Side-chain requirements of a nanobody against a Maritimibacter DUF1801 protein

The target is a DUF1801 domain-containing protein from Maritimibacter, possibly one domain of it: MAGKAETDDMKALAQRLVAIIHAALPDATLGQKWNAPSFAVAGRDLITLNLPPKGGQVRVIFHRGAKAKDTDTGARLIDEPEGRLTWPSDQRAIACFKLGEDIDGDWLSRVCQNWVRAAALG

The starting binder is a nanobody (VHH): QVQLVESGGGLVQPGGRLRLSCAASGFTFPILLMQWYRQSPGTERELVAAIFLDTGKTDYGDSVKGRFTISRDNAKTTVYLEMNSLKPEDTATYYCSAFSNFQFYWGRGTQVTVSS

This is the structural model for those sequences.
Amino acid sequence: MAGKAETDDMKALAQRLVAIIHAALPDATLGQKWNAPSFAVAGRDLITLNLPPKGGQVRVIFHRGAKAKDTDTGARLIDEPEGRLTWPSDQRAIACFKLGEDIDGDWLSRVCQNWVRAAALG
Amino acid sequence: QVQLVESGGGLVQPGGRLRLSCAASGFTFPILLMQWYRQSPGTERELVAAIFLDTGKTDYGDSVKGRFTISRDNAKTTVYLEMNSLKPEDTATYYCSAFSNFQFYWGRGTQVTVSS
């Protein structure tokens, strides 16, 4: 059922998320990597959006690129006290957004800004 | 029948100028962003310039900053790339791209050749 939510509605949600991230990160360049929108700061791709094939949600993927050293010790790259991020590893985090849910734009903006700042320090 | 049509390419001497145009038509969702990319044989496609159609905010690749200017005419759904102080290394196929409805669309490209 969620996988048959209108593809156009999912793309519209994703485009709203792109606009929020763009506004939060005025120094980032929006480009594309492997046919996905990707925000880069100082030449490093740090935030990528993804529509999974099963649908149902848009993923905002926070990362440091393929060459950055990563671990899974629990020392997460940023503090995110509301617990909304999923952490596949210490330096890779995912925020999920579904149709019909309000987008917490202030939260997303803060996470984007904190991520970019933390990624720049290491 | 979404279309992006580039025009204005050609042969020019070093130090010259060209103006590229990209006209968009057939879009059913608003276009958030339009971009120029370029590619030379044997290289990866690189971002040249970008403009957000709602705000007018622009971004440029480092190699063209200060020489190229992207601008928009929203009434015609058209963006322009004004290229000044052209160098042989600017020789490439220039592609227009639009981001709409979470999808990138591409034009067929226009050739710019800068030869001494």
């Amino acid at each position: 059922m969620a996988g048959k939510a209108e593809t156009d509605d999912m793309k519209a949600l994703a485009q709203r998320l792109v606009a929020i991230i763009h506004a939060a990160l005025p120094d980032a360049t929006l480009g594309q990597k492997w046919n996905a929108p990707s925000f880069a700061v100082a030449g490093r791709d740090l935030i990528t959006l993804n529509l999974p094939p099963k649908g149902g949600q848009v993923r905002v993927i926070f990362h440091r690129g393929a060459k950055a050293k990563d671990t899974d010790t629990g020392a997460r790259l940023i503090d995110e006290p509301e617990g909304r991020l999923t952490w596949p590893s210490d330096q890779r985090a995912i925020a999920c957004f579904k149709l019909g849910e309000d987008i917490d734009g202030d939260w997303l903006s803060r996470v984007c800004q904190n991520w970019v700042r933390a990624a720049a320090l290491g | 029948q979404v279309q992006l049509v580039e025009s204005g390419g050609g042969l020019v001497q070093p130090g010259g100028r060209l103006r590229l145009s990209c006209a968009a038509s057939g879009f059913t969702f608003p276009i958030l962003l339009m971009q120029w990319y370029r590619q030379s044989p044997g290289t990866e496609r690189e971002l040249v310039a970008a403009i957000f159609l709602d705000t007018g905010k622009t971004d440029y690749g480092d190699s063209v900053k200060g020489r190229f200017t992207i601008s928009r005419d929203n009434a015609k759904t058209t963006v322009y790339l004004e290229m000044n102080s052209l160098k042989p290394e600017d020789t490439a196929t220039y592609y227009c791209s639009a981001f709409s409805n979470f999808q990138f669309y591409w034009g067929r490209g226009t050739q710019v050749t800068v030869s001494s």

The site combines a target helix bearing Lys11, Ala14, Gln15, Val18 and His22, a loop running from Pro26 to Gln32, and nearby Pro37 and Leu51. All three of the nanobody's binding loops (CDRs) reach it. Numbering is sequential along each chain. Structures and outcomes alike are computed, with each mutation's effect inferred from a modelled complex and never measured. Each candidate is made from, and compared with, the best design so far, called the working design.

The first candidate changes Phe102 to His in CDR3, where the ring rests against target Lys11, Ala14, Pro37, Leu49 and Leu51. Predicted affinity decreases sharply. No reliable binding geometry emerges, probably because polar histidine is a poor match for this largely nonpolar patch.

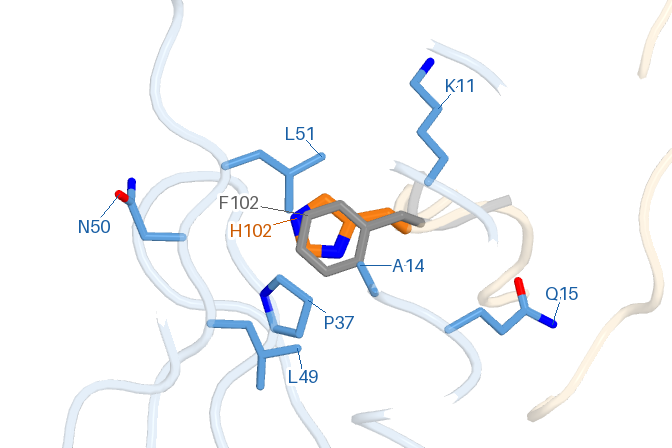
Phe102 to His near target Lys11, Pro37 and Leu51, with the old side chain gray, the new one orange and target residues blue. Dashes in these pictures mark polar contacts in a single prediction; the discussion ignores those that don't recur across predictions.

In CDR2, Phe52 to Arg is paired with Thr55 to Lys. The phenylalanine lies against target His22 and Leu30, while the threonine only grazes His22. This candidate is a poorer predicted binder, and its placement is uncertain. Putting a charge beside Leu30 may be costly, although the two mutations cannot be judged separately.

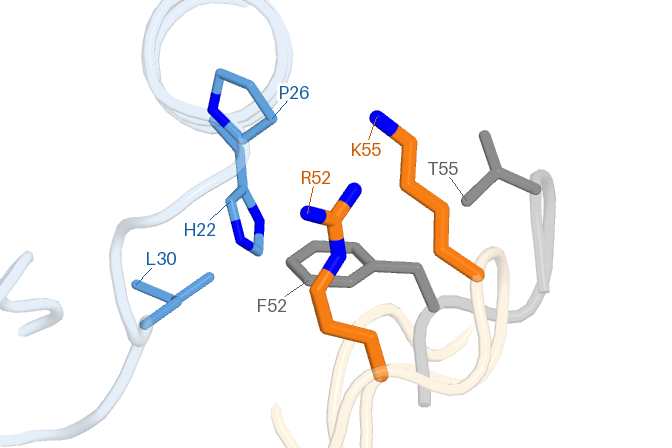
Phe52 to Arg and Thr55 to Lys, with target His22, Pro26 and Leu30.

Another pair is Leu32 to Trp in CDR1 and Lys57 to Arg in CDR2. The leucine touches target Gln15 and Val18; the lysine lies along His22 and hydrogen-bonds to the backbone of Pro26. Predicted affinity increases, and both mutations enter the working design. Trp32 meets target Val18 and Ala19, while Arg57 keeps the lysine's contacts and adds a hydrogen bond to His22. A broader ring and a richer hydrogen-bond donor could each help, evidently enough to offset the loss of backbone hydrogen bonds from binder Asn101 and Phe102 to target Gln15.

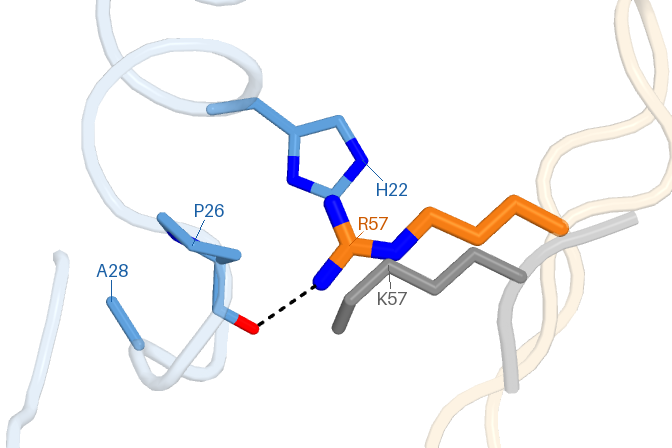
Lys57 to Arg, with target His22, Pro26 and Ala28.

Pro30 to Asp alters a CDR1 residue that has no consistent contact with the target. The result is a better predicted binder, and Asp30 is carried forward. The aspartate makes no lasting contact either, though binder Phe102 regains its backbone hydrogen bond to target Gln15. Removing proline may let the loop settle differently, but the contacts offer no direct explanation.

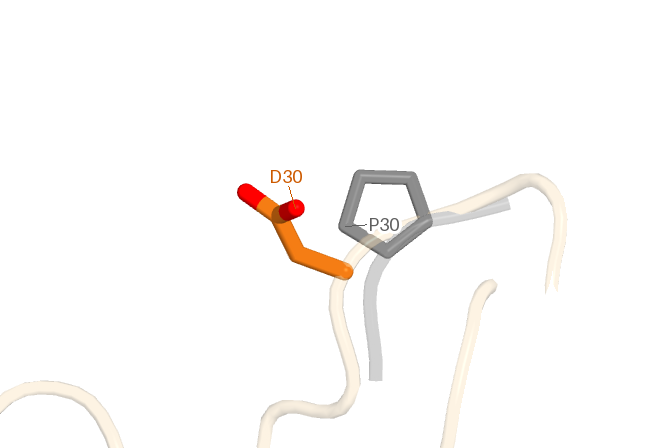
Pro30 to Asp, with no target residue near enough to be drawn.

The next candidate combines Trp32 to Gly with Arg57 to Lys. By now the tryptophan covers target Val18, Ala19, His22 and Leu30, and the arginine hydrogen-bonds to His22 and the backbone of Pro26 and Ala28. It is a much poorer predicted binder, with no dependable pose. Glycine presumably leaves a gap where the ring sat, and lysine may sustain fewer hydrogen bonds.

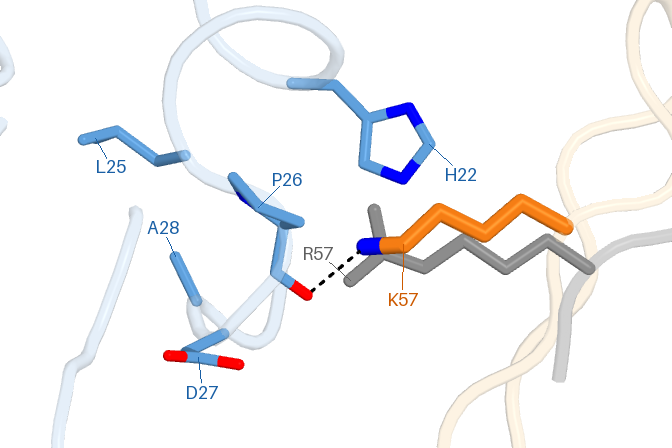
Arg57 to Lys, with target His22, Pro26 and Ala28.

Trp32 to Leu is then tried with Phe102 to Leu. This replaces both the ring over target Val18 and the ring bordered by Lys11, Ala14, Pro37 and Leu51. Predicted affinity decreases greatly, and the binder cannot be placed with confidence. Both positions remain hydrophobic, which suggests that size or shape matters for at least one.

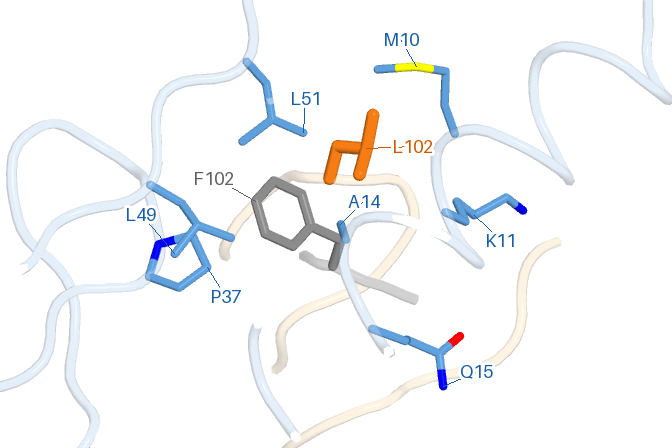
Phe102 to Leu, with target Lys11, Ala14, Pro37 and Leu51.

Trp32 to Leu on its own tests the contact with target Val18, Ala19, His22 and Leu30. This too is a far poorer predicted binder. Leucine only brushes Gln15 and Val18, and a restored backbone hydrogen bond from binder Asn101 to Gln15 does not compensate. The tryptophan's breadth appears important, and since its loss alone is so damaging, the preceding candidate says little about leucine at position 102.

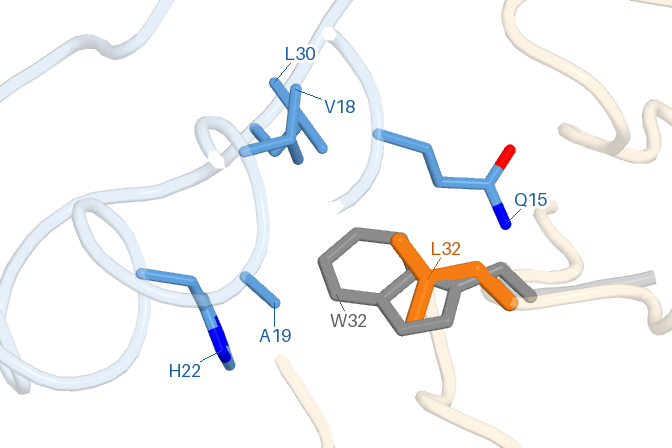
Trp32 to Leu, with target Gln15, Val18, Ala19, His22 and Leu30.

Leu33 to Lys changes the neighbouring CDR1 residue, which sits against target Leu30. A large decrease in predicted affinity follows. The complex has no convincing arrangement, plausibly because a contact between two leucines gives way to a charge that is costly to bury.

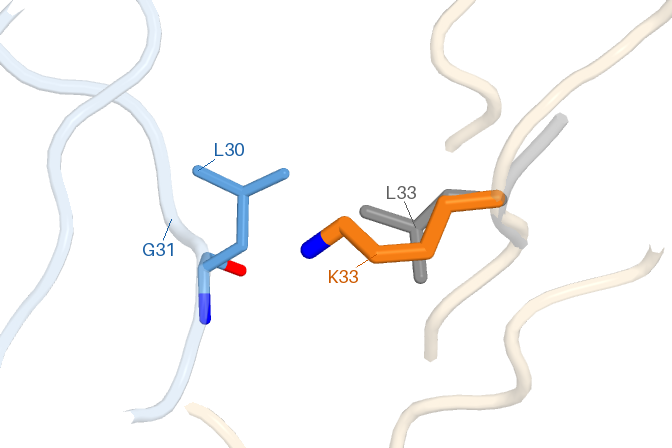
Leu33 to Lys, superposed on the earlier pose, with target Leu30 and Gly31.

Phe52 to Leu revisits the CDR2 ring beside target His22 and Leu30. The candidate is a much better predicted binder and becomes the working design. Leu52 nestles against target Val18 and Leu30, and the whole binder shifts. Its Trp32 leaves Ala19, His22 and Leu30 to reach Lys11 and Ala14, while its Asp30 forms a salt bridge with Lys11. The smaller, still nonpolar side chain seems to permit a better seating, so much of the benefit may arise away from the mutation itself.

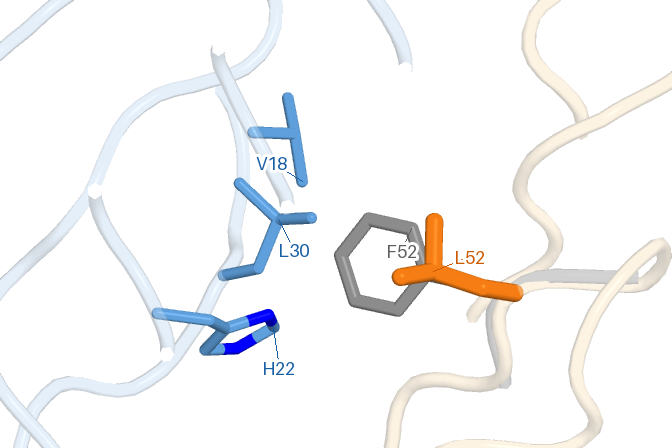
Phe52 to Leu, with the earlier binder superposed on the new pose, beside target Val18, His22 and Leu30.

In CDR3, Ser97 to Leu accompanies Phe99 to Ile. The serine hydrogen-bonds to target Gln32, and the phenylalanine contacts Pro37 and Leu51. Predicted affinity decreases steeply, leaving no trustworthy pose. Leucine has no hydroxyl to offer Gln32, and isoleucine may not span the ring's partners; either could be responsible.

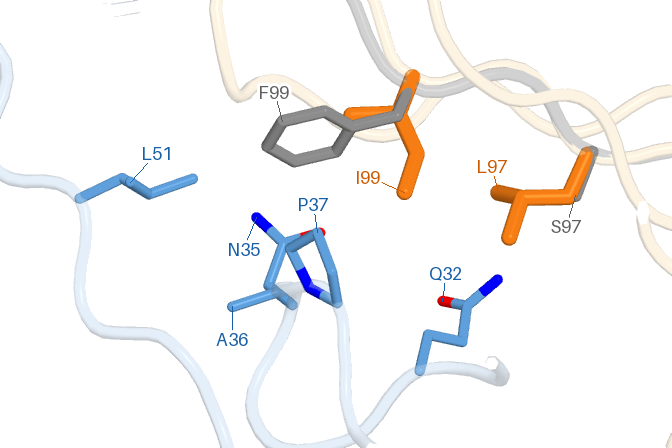
Ser97 to Leu and Phe99 to Ile, superposed on the earlier pose, with target Gln32, Pro37 and Leu51.

Trp32 to Asp replaces a ring that now spreads across target Lys11, Ala14, Gln15, Val18 and Pro37. This is a much poorer predicted binder, and its position is unresolved. Although Lys11 offers an opposite charge, a short carboxylate probably cannot substitute for so much nonpolar packing.

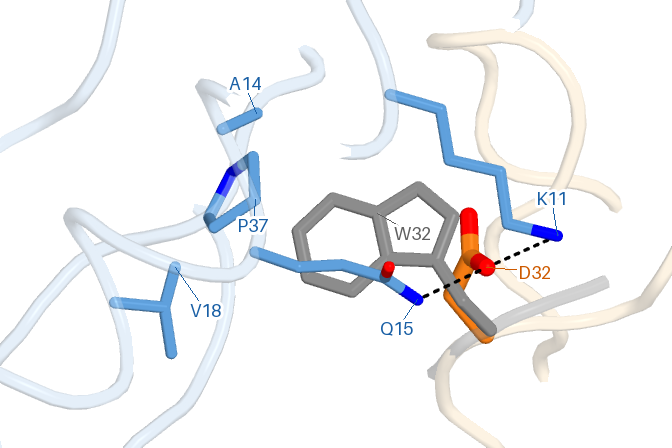
Trp32 to Asp, with target Lys11, Ala14, Gln15, Val18 and Pro37.

Leu33 to Trp enlarges a side chain in contact with target Leu30 and Pro37. Predicted affinity decreases by a wide margin. The tryptophan keeps both partners, but binder Gln35 loses its packing against target Gly31 and its hydrogen bonds to the backbone of Leu30 and Gly31. The extra bulk may hold that loop away. Together with the lysine result, this suggests that position 33 must be both nonpolar and modest in size.

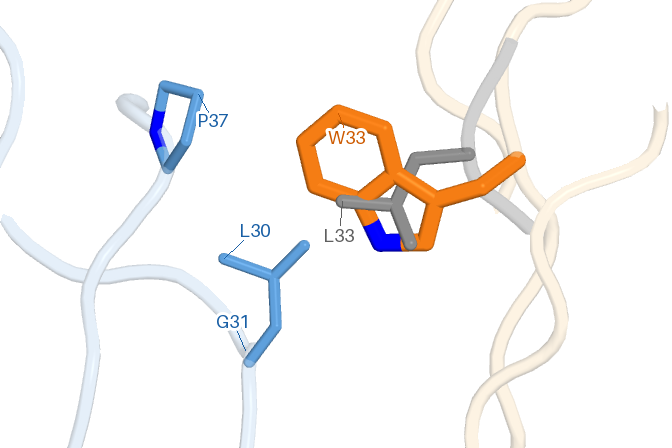
Leu33 to Trp, with target Leu30, Gly31 and Pro37.

Trp32 to Leu returns in the shifted pose, where the ring reaches from target Lys11 to Val18 and Pro37. The outcome is a far poorer predicted binder. Leucine retains only Val18. Binder Leu33 also loses target Pro37, and binder Gln35 and Leu47 no longer lie against Gly31, so the large ring appears to steady the surrounding interface as well.

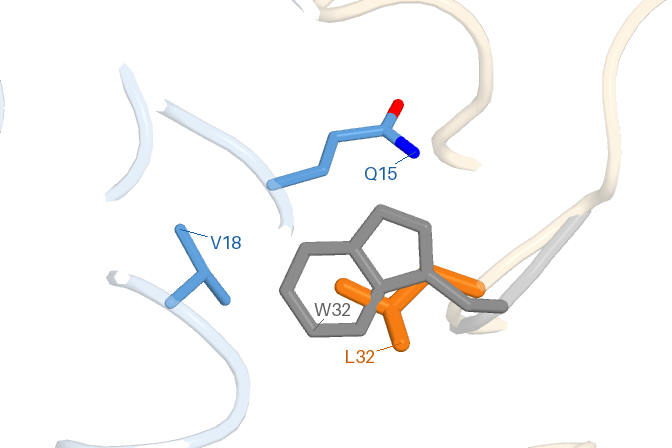
Trp32 to Leu, with the earlier binder superposed on the new pose, beside target Gln15 and Val18.

Asn101 to Gly removes a CDR3 side chain that no longer has a regular target partner. Predicted affinity increases, and the working design takes up the mutation. Glycine only skims target Thr7 and Leu51, but the adjacent binder Phe102 gains contact with target Pro52. Glycine's backbone freedom may help the loop position that ring.

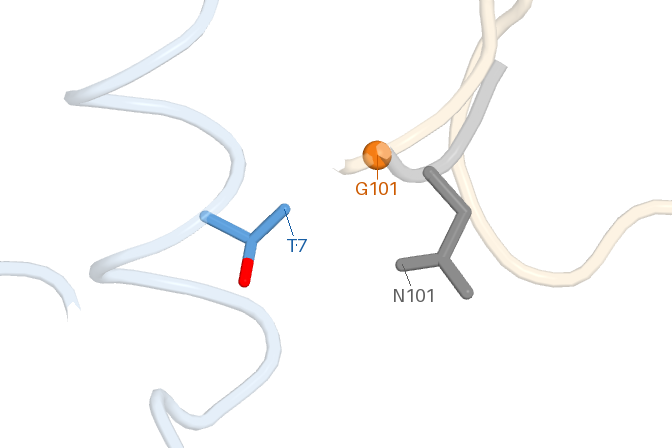
Asn101 to Gly, with target Thr7.

Phe104 to Tyr adds a hydroxyl to a CDR3 ring lying along target Gln32, Asn35, Ala36 and Pro37. Predicted affinity is essentially unchanged, and Phe104 stays. Tyrosine preserves these contacts and the backbone hydrogen bond to Asn35, and adds a bond to the backbone of Gly31. That bond may merely repay the cost of taking the hydroxyl out of water.

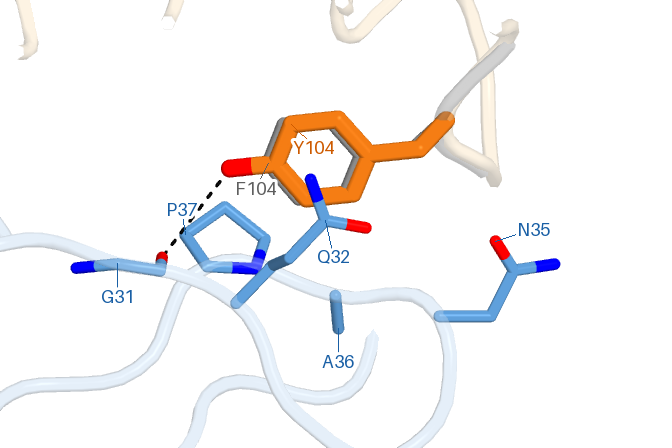
Phe104 to Tyr, with target Gly31, Gln32, Asn35, Ala36 and Pro37.

Gln35 to Glu in CDR1 is combined with Phe104 to Met. The glutamine hydrogen-bonds to target Gln32 and the backbone of Leu30 and Gly31, while the phenylalanine lines the stretch from Gln32 to Pro37. This candidate is a much poorer predicted binder and lacks a credible pose. Glutamate cannot donate hydrogen bonds as the amide does, and methionine has no flat ring, but their shares of the loss are unknown.

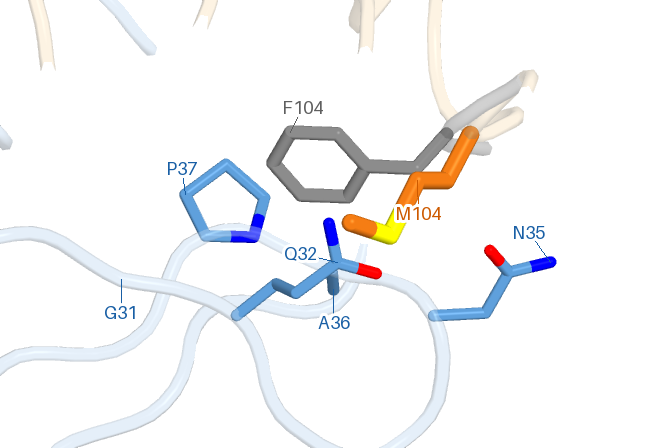
Phe104 to Met, superposed on the earlier pose, with target Gln32, Asn35, Ala36 and Pro37.

Asp30 to Gly is paired with Leu52 to Ser. The aspartate forms a salt bridge with target Lys11, though it also lies near the like-charged Asp8, and the leucine touches Val18 and Leu30. Predicted affinity decreases. Neither replacement holds a contact, and the binder shifts, with its Trp32 leaving target Lys11 and Ala14 and returning to Ala19. The salt bridge, the leucine or both probably help maintain the favored seating.

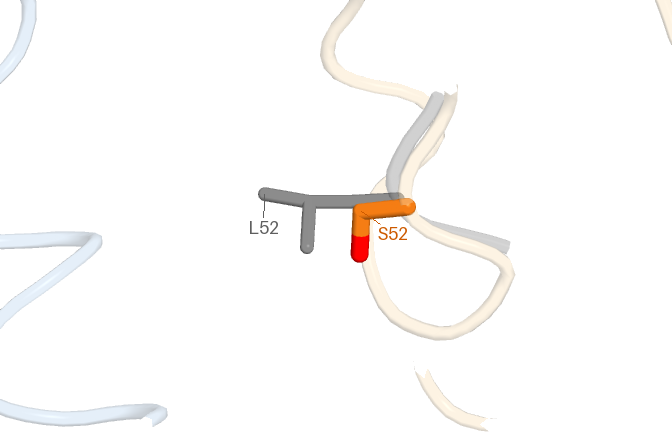
Leu52 to Ser, with the earlier binder superposed on the new pose and no target residue near enough to be drawn.

The best design overall carries Pro30 to Asp, Leu32 to Trp, Phe52 to Leu, Lys57 to Arg and Asn101 to Gly. It is a far better predicted binder than the starting nanobody, and its interface is modelled with confidence.

Its sequence is: QVQLVESGGGLVQPGGRLRLSCAASGFTFDIWLMQWYRQSPGTERELVAAILLDTGRTDYGDSVKGRFTISRDNAKTTVYLEMNSLKPEDTATYYCSAFSGFQFYWGRGTQVTVSS

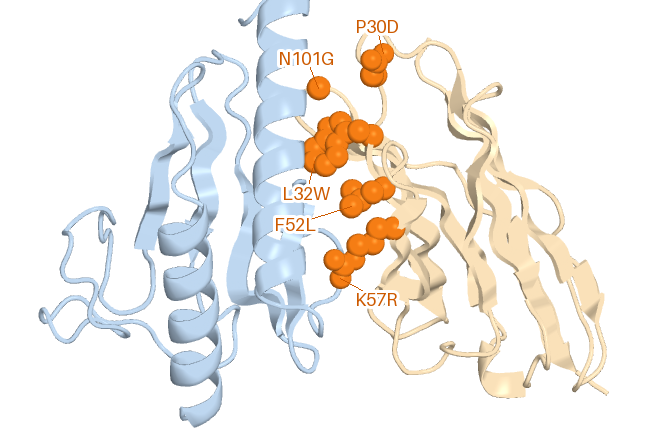
The final complex, with the target pale blue, the binder pale orange and side chains that differ from the start as orange spheres.

Against this target, the predictions favor nonpolar side chains sized to their positions. Binder position 32 needs a broad ring, with tryptophan spanning target Lys11 to Val18 and Pro37. Positions 33 and 52 suit leucine, flanking target Leu30, where larger rings fare worse. Phe102, which ends up against target Thr7, Met10 and Leu51 through Pro53, is preferred to histidine and may be helped by glycine at 101. Position 104 accepts phenylalanine or tyrosine.

Around this core, the predictions favor Asp30 near target Lys11 and the retention of Gln35 against the backbone of target Leu30 and Gly31. Arg57 beside target His22, Ser97 beside Gln32 and Phe99 on Pro37 and Leu51 also belong to the favored interface, although none is tested alone. The changes to avoid are shrinking Trp32, placing charge or polarity in the nonpolar contacts, and adding bulk that disturbs the hydrogen bonds of binder Gln35.